The target was uroporphyrinogen-III synthase from Nostocales.

Target sequence: MMAHIQKFVDHQKSTQSQLEQSFKHSFPQREPIKHLLIGSPKAVTSTIHYLQVIGYASVGDWSPLLPTTNSGEVMSILSRQIQTP

Starting minibinder sequence: SLRDKIYDILEKIRQVFIKGGLPQNKLDIIEVIEAVVARDDADDYELYMILRNLGIWLIGIIKKVKDPEIKEELKEVLREIYSILKEYEEENQ

This is the structural model for those sequences.
């Protein structure tokens, strides 16, 4: 019984994208965001640590430093869910 | 090959993360690393650097994992990483 009610509610939420546009200003929603830091290893590491210092994201939430196609350049990725107004 | 060894390591980490119920963002990171390892232009030195950085990242995760079985399984993977890195360093000294 509860599983059927939850499935119905989940369907209503997935088909309610247009209805939710009219309510978004009244009800905060969580939205995904991906951050990609690209630069020298020192610059990327320093930025990651700074973002932890200011409370945005902890160092451990970032991917390892990974090479790009450009020599001397690395990247790191962070995925978050943020609350929008 | 070093690439094949890294794929094996990543699969072991993935399975331990699934078993330990680690957050989806950790699993997503494994997929990104696999894509980088798969690049045709990655030479053995670049693959070595990827593996080294994977080990550093894994140390951070191990420190935060509370389940002792999962923590020990990840430590075992870390020991395998260290062994592969040491082999590369001895061959390229």
């Amino acid at each position: 019984m509860m599983a059927h009610i939850q499935k119905f509610v989940d369907h209503q939420k997935s088909t309610q994208s247009q209805l939710e546009q009219s309510f978004k200003h009244s009800f905060p929603q969580r939205e995904p965001i991906k951050h990609l830091l690209i630069g020298s290893p020192k610059a990327v590491t320093s930025t990651i640590h700074y973002l932890q210092v200011i409370g945005y994201a902890s160092v451990g939430d970032w991917s390892p430093l990974l090479p790009t196609t450009n020599s001397g350049e690395v990247m790191s990725i962070l995925s978050r869910q943020i609350q929008t107004p | 090959s070093l690439r094949d060894k890294i794929y094996d390591i990543l699969e072991k980490i993935r399975q331990v993360f699934i078993k330990g119920g680690l957050p989806q963002n950790k699993l997503d990171i494994i997929e990104v690393i696999e894509a980088v390892v798969a690049r045709d232009d990655a030479d053995d030195y670049e693959l070595y650097m990827i593996l080294r950085n994977l080990g550093i990242w894994l140390i951070g995760i191990i420190k935060k994992v509370k389940d002792p079985e999962i923590k020990e399984e990840l430590k075992e993977v870390l020991r395998e990483i260290y062994s592969i890195l040491k082999e590369y360093e001895e061959e390229n000294q």

Every structure and binding outcome described here came from computational prediction, and none was measured.

The first candidate put tryptophan in place of Ile33, a residue in the binder's second helix that rested against target Pro64 and Leu66. Predicted affinity decreased relative to the starting design, which remained the baseline. The variant could not be placed reliably on the target, perhaps because an indole ring was too bulky for this spot.

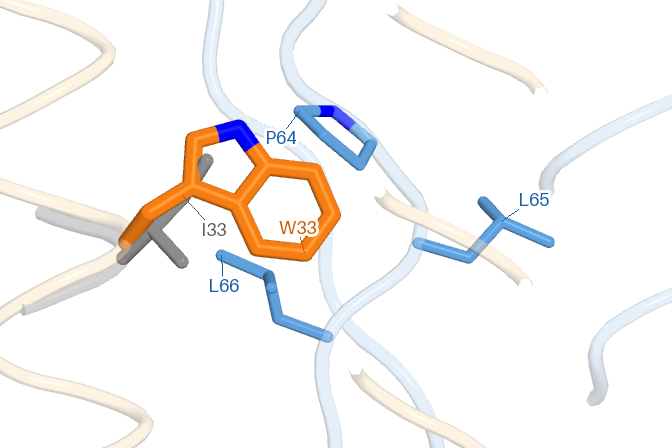
Tryptophan in place of binder Ile33, overlaid on the earlier pose, with the old side chain gray, the new one orange, and target Pro64, Leu65 and Leu66 blue. Here and below, any dashes link polar atoms that lie close in one sampled model; the text counts only contacts that most of the models share.

The next candidate combined valine in place of that same Ile33 with isoleucine in place of binder Gly60, which made no consistent target contact from helix 3. The modelled interaction got much stronger, and this became the baseline. Val33 still lay against target Pro64, while Ile60 reached target Val59. A new hydrophobic contact, a helix steadied by losing glycine and an easier fit at position 33 could all have contributed, but neither replacement was tested alone.

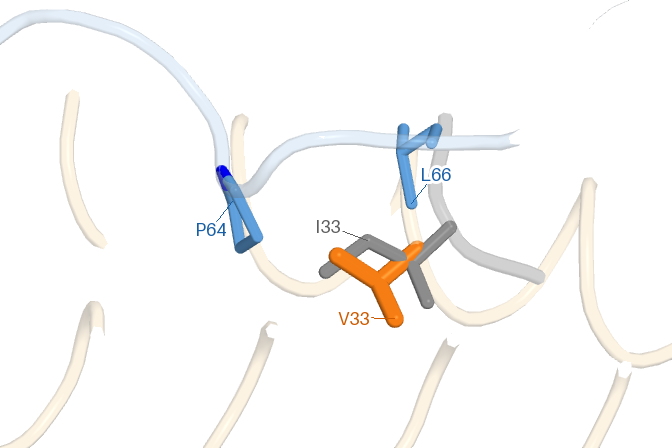
Valine in place of binder Ile33, beside target Pro64 and Leu66.

Asparagine in place of binder Lys64 came together with aspartate in place of Ser83. The lysine, in helix 3, grazed target Gln52 and Ser58, while the serine, in helix 4, had no regular target partner. The pair was predicted to be neutral and was not kept. Neither new residue engaged the target, suggesting that the lysine's glancing contacts were worth little.

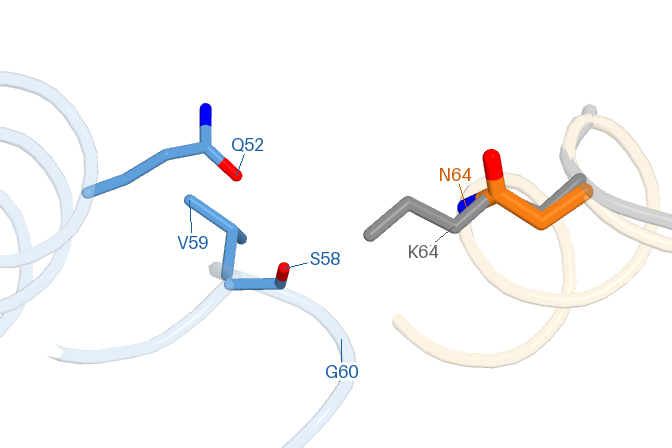
Asparagine in place of binder Lys64, with target Gln52, Ser58, Val59 and Gly60.

Glutamate in place of Lys64 then reversed the binder's charge beside target Gln52 and Ser58. This was predicted to be beneficial and was carried forward. Glu64 only brushed target Ser58 and Gly60, but elsewhere binder Asn25 gained a hydrogen bond to target Asp61. Since uncharged asparagine had brought no evident gain, the negative charge may have mattered, although no direct contact showed why.

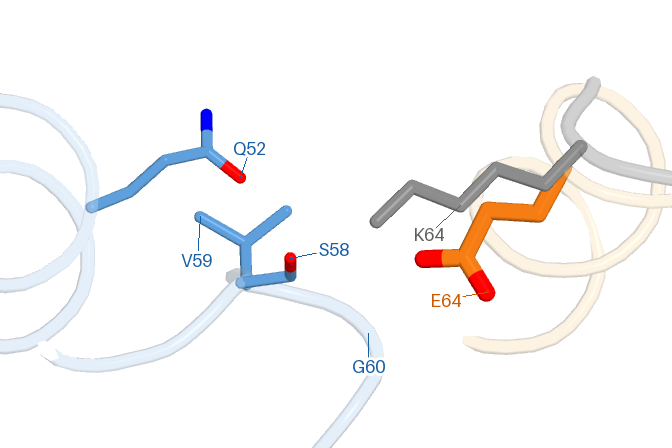
Glutamate in place of binder Lys64, with target Gln52, Ser58, Val59 and Gly60.

Methionine was tried in place of binder Trp57, whose ring extended from helix 3 to cover target Pro64 and hydrogen-bond to the backbone of target Trp62. Predicted affinity decreased sharply, so tryptophan stayed. Methionine still touched Pro64 but could not donate the hydrogen bond. Binder Ile61 also lost contact with target Gly60, and a new hydrogen bond from binder Glu64 to target Ser58 did not compensate. The site probably depended on the indole's combination of a flat face and an NH donor.

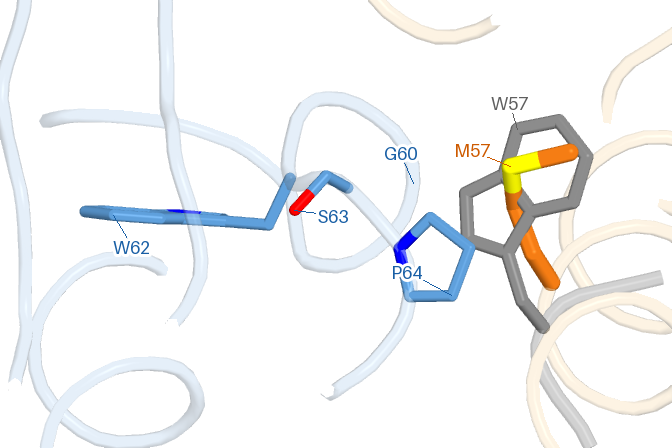
Methionine in place of binder Trp57, near target Gly60, Trp62, Ser63 and Pro64.

Another candidate had tyrosine in place of the same Trp57 and glutamate in place of Lys26. From binder helix 2, that lysine formed a hydrogen bond to the backbone of target Gly60 and a salt bridge with target Asp61. The combination was predicted to be highly deleterious and was dropped. No dependable bound arrangement emerged. Glutamate may have repelled Asp61, and tyrosine may have held its donor too far from the backbone, but their effects could not be separated.

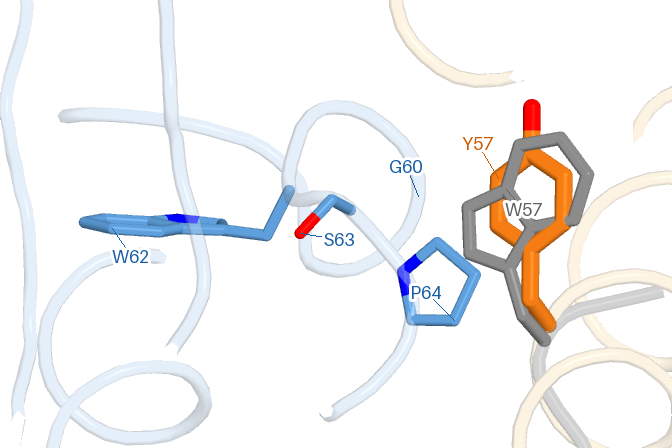
Tyrosine in place of binder Trp57, overlaid on the earlier pose with target Gly60, Trp62, Ser63 and Pro64.

Valine in place of Leu54 altered a residue of binder helix 3 that just reached target Pro64. Predicted affinity was essentially unchanged, and the baseline stood. Valine sat more fully against the proline, so a closer contact at this marginal position apparently added little.

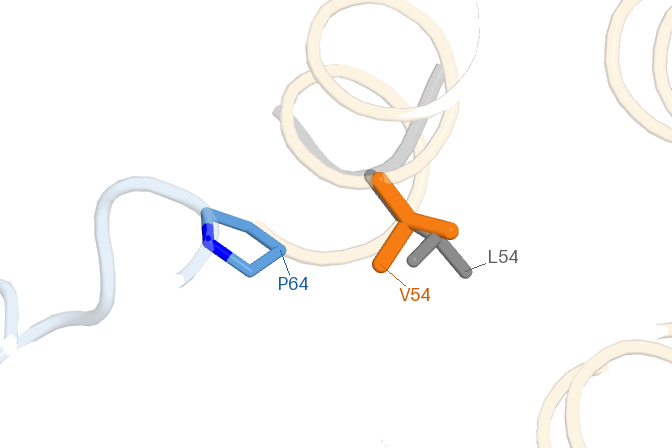
Valine in place of binder Leu54, next to target Pro64.

One turn earlier in that helix, valine went in place of Ile50, which leaned on target Pro67. The replacement was predicted to be neutral and was not adopted. Valine preserved the contact, suggesting that the proline did not need isoleucine's extra carbon.

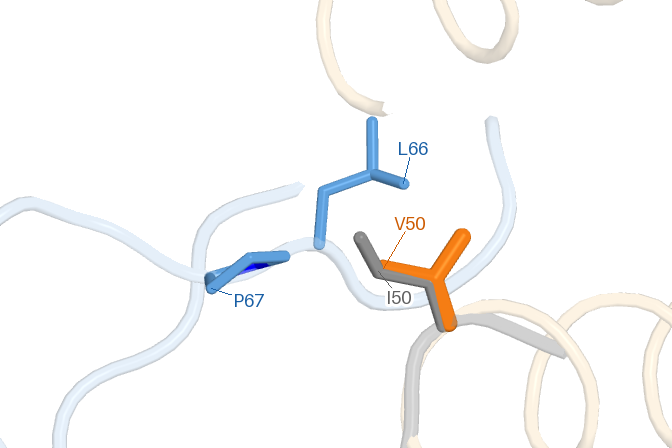
Valine in place of binder Ile50, beside target Leu66 and Pro67.

In binder helix 1, leucine was put in place of Tyr7, which had no lasting contact with the target. The modelled interaction stayed about as strong, and tyrosine was retained. Leucine made no stable contact either, as expected for a position away from the interface.

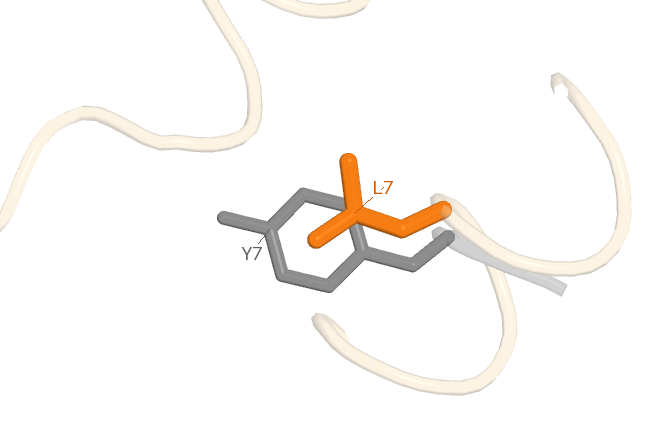
Leucine in place of binder Tyr7, with no target residue near enough to show.

Leucine in place of binder Ile60 rearranged the side chain that met target Val59. This was predicted to weaken binding, so isoleucine remained. Leucine also met Val59, leaving the difference unexplained by contacts alone. Isoleucine's branching close to the backbone may simply have fitted that surface better.

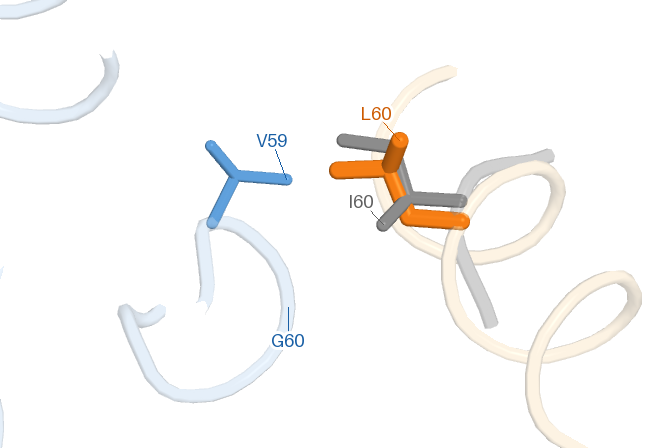
Leucine in place of binder Ile60, with target Val59 and Gly60.

The following candidate carried glutamine in place of Ile29 and histidine in place of Arg39. Ile29, in binder helix 2, pressed against target Ser63, while Arg39, in a binder loop, skimmed target Pro67 and Thr69. The modelled interaction got much weaker, and both were discarded. Gln29 kept the Ser63 contact and added a hydrogen bond to the backbone of target Asp61, but binder Asn25 lost its bond to that residue, and His39 made no sustained contact. Burying a polar amide may have cost more than the new bond returned, though the histidine could have shared the blame.

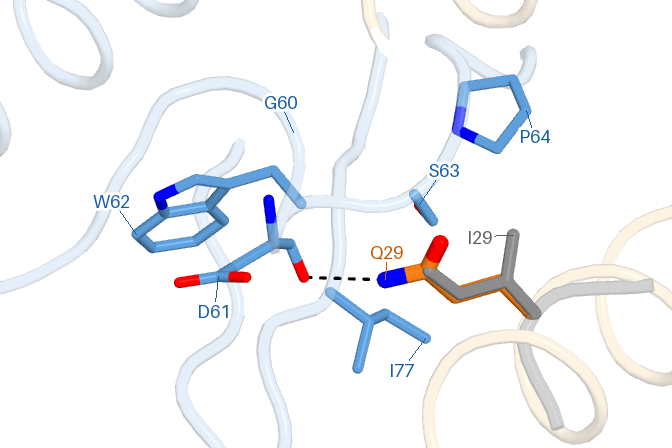
Glutamine in place of binder Ile29, among target Gly60, Asp61, Trp62, Ser63, Pro64 and Ile77.

Histidine was then tried in place of Asn25, the residue in binder helix 2 that hydrogen-bonded to target Asp61. Predicted affinity hardly moved, leaving the baseline as it was. Histidine kept the bond and also laid its ring against Asp61, so either polar side chain seemed able to do the job.

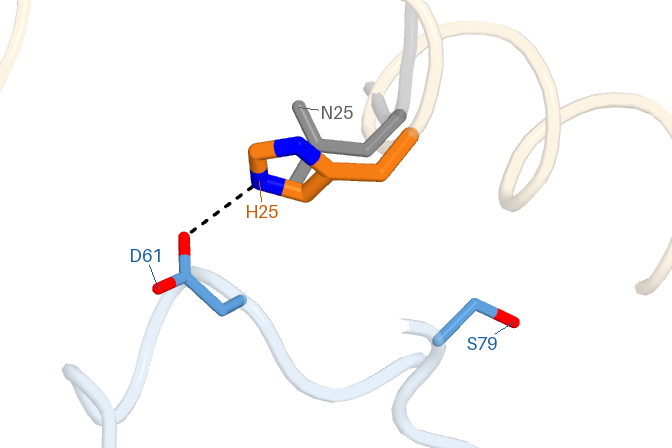
Histidine in place of binder Asn25, near target Asp61 and Ser79.

Glutamine in place of binder Glu64 removed the charge from a side chain in light contact with target Ser58 and Gly60. The replacement was predicted to be deleterious and was set aside. Gln64 did form a hydrogen bond to Ser58, so the direct contacts did not account for the loss. Because the two side chains are so similar in shape, the result supported the inference that negative charge was useful here.

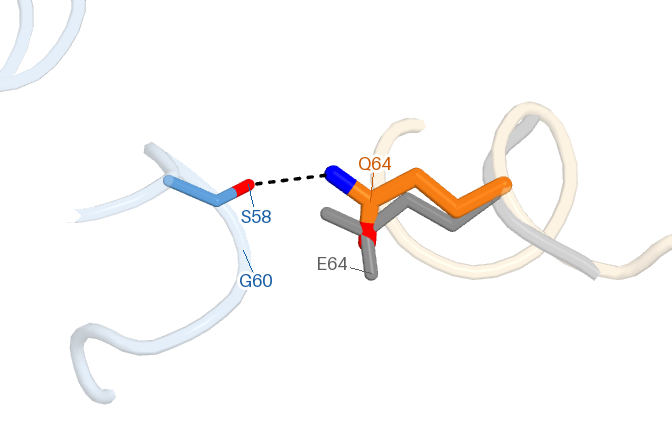
Glutamine in place of binder Glu64, with the previous binder overlaid on the new pose beside target Ser58 and Gly60.

Glycine in place of binder Arg39 was paired with arginine in place of Glu46. Arg39 lay at the fringe of target Pro67 and Thr69, and Glu46, in helix 3, rested on Pro67. Together they were predicted to be neutral, and neither was kept. Gly39 had no persistent partner, while Arg46 stayed on Pro67 and hydrogen-bonded to the backbone of target Thr68. Binder Val36 lost its own contact with Pro67, so gains and losses may have cancelled.

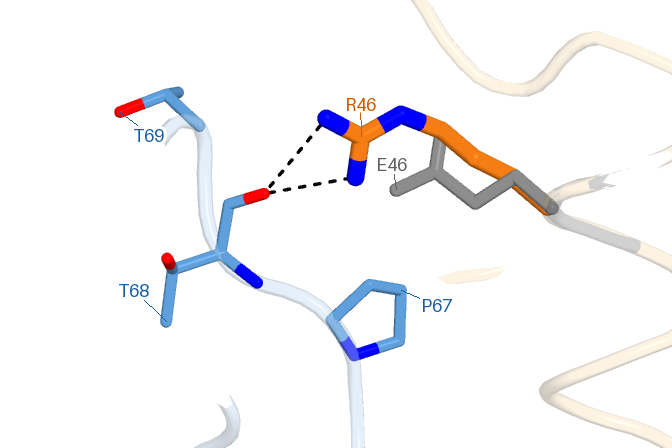
Arginine in place of binder Glu46, with target Pro67, Thr68 and Thr69.

Within binder helix 2, asparagine went in place of Ile29, which touched target Ser63, and phenylalanine in place of Val33, which in this baseline touched target Pro64 and Leu66. This was predicted to weaken binding greatly, and the candidate was rejected. Its position on the target was too uncertain to interpret. Polarity at 29 and aromatic bulk at 33 both echoed earlier losses, but either or both could have been responsible.

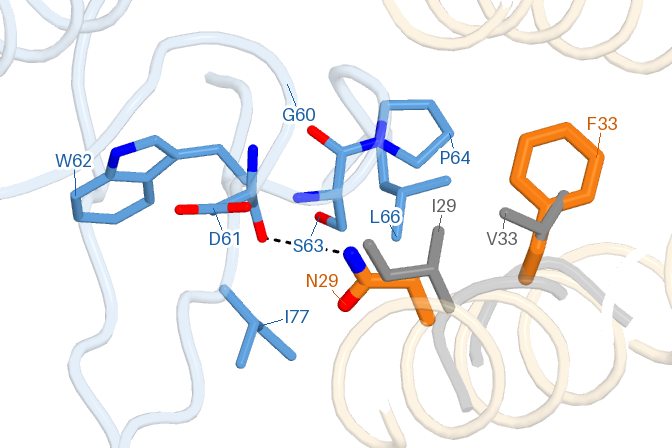
Asparagine and phenylalanine in place of binder Ile29 and Val33, respectively, with target Gly60, Asp61, Trp62, Ser63, Pro64, Leu66 and Ile77.

Leucine in place of binder Ile29 changed only the residue lying against target Ser63. The modelled interaction was about equally strong, so isoleucine stayed. Leucine maintained that contact and also reached target Trp62, suggesting some tolerance for shape among aliphatic side chains of this size.

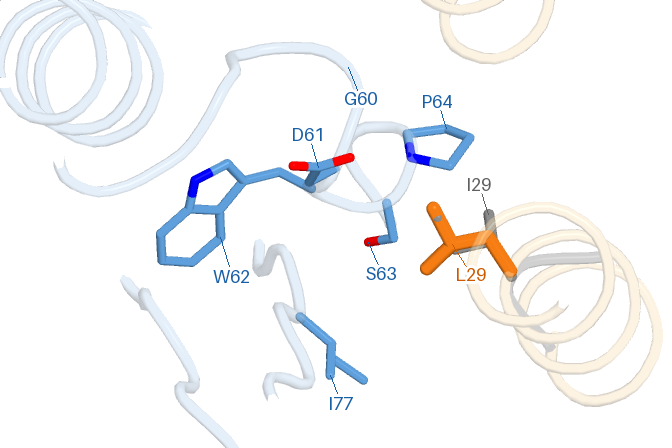
Leucine in place of binder Ile29, among target Gly60, Asp61, Trp62, Ser63, Pro64 and Ile77.

Next came leucine in place of Ala42, which sat in the loop between binder helices 2 and 3 without a regular target contact. Predicted affinity increased, and the candidate became the baseline. Leu42 made only slight contact with target Pro67, while binder Glu46 no longer rested there. Leucine may have given the proline a more hydrophobic neighbor or settled the loop, but so light a contact was not a full explanation.

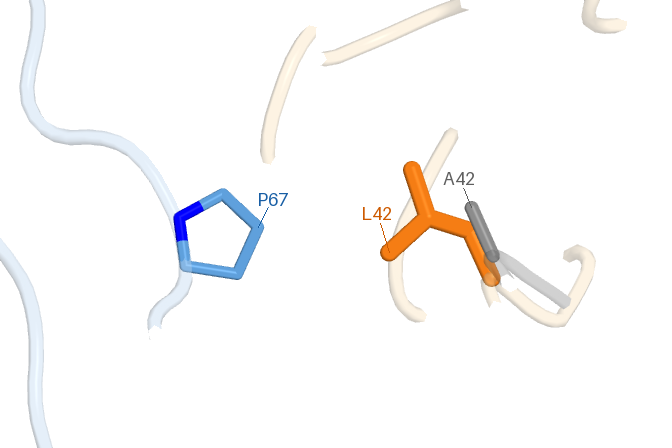
Leucine in place of binder Ala42, near target Pro67.

Phenylalanine was put in place of Ile61, which fitted against target Gly60 from binder helix 3. A large decrease in predicted affinity followed, and isoleucine was retained. Phe61 found no stable contact, binder Asn25 lost its hydrogen bond to target Asp61, and binder Ile60 came away from target Val59. Glycine allows a close approach, so the larger ring probably forced this part of the interface apart.

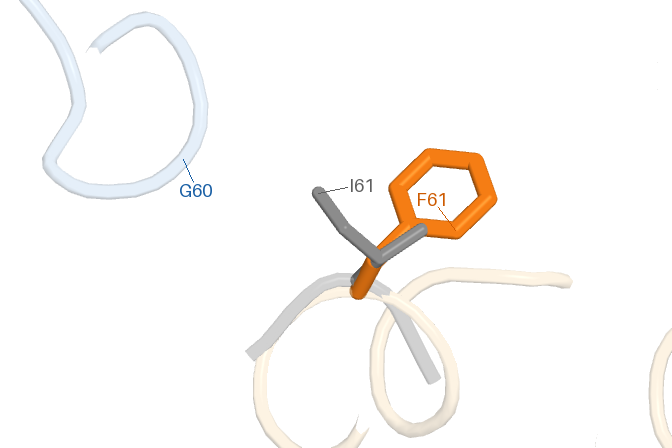
Phenylalanine in place of binder Ile61, beside target Gly60.

The best design overall carried valine in place of Ile33, leucine in place of Ala42, isoleucine in place of Gly60 and glutamate in place of Lys64. Its interface was modelled with confidence, and its predicted binding was much stronger than that of the starting design.

Final minibinder sequence: SLRDKIYDILEKIRQVFIKGGLPQNKLDIIEVVEAVVARDDLDDYELYMILRNLGIWLIIIIKEVKDPEIKEELKEVLREIYSILKEYEEENQ

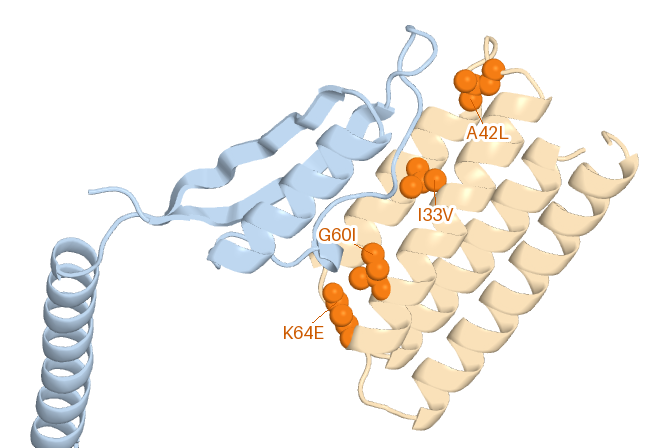
The whole final complex, with the target pale blue, the binder pale orange and the side chains that differ from the start shown as orange spheres.

Taken together, the predictions favored a binder whose second and third helices covered the target from Val59 to Pro67, combining compact hydrophobic contacts with hydrogen bonds to the target's backbone. Binder Trp57 bonded to the backbone of target Trp62 while covering Pro64, and was the clearest case for keeping a specific side chain. Binder Lys26 engaged target Gly60 and Asp61, and a donor at binder position 25, either asparagine or histidine, also served Asp61. Binder Asn53 bonded to the backbone of target Leu65 and binder Val32 met target Ile77, though neither was varied.

Around those residues, the predictions favored aliphatic side chains on the binder: isoleucine or leucine at 29, a compact one such as valine at 33, isoleucine or valine at 50, and isoleucine at 60 and 61, with the unvaried Val36 covering target Leu66 and Pro67. At the binder's edges they preferred leucine at 42 and glutamate at 64. They argued against aromatic bulk at 33 or 61 and against giving up Trp57, and, on the less certain evidence of paired replacements, against a polar residue at 29 or an acidic one at 26.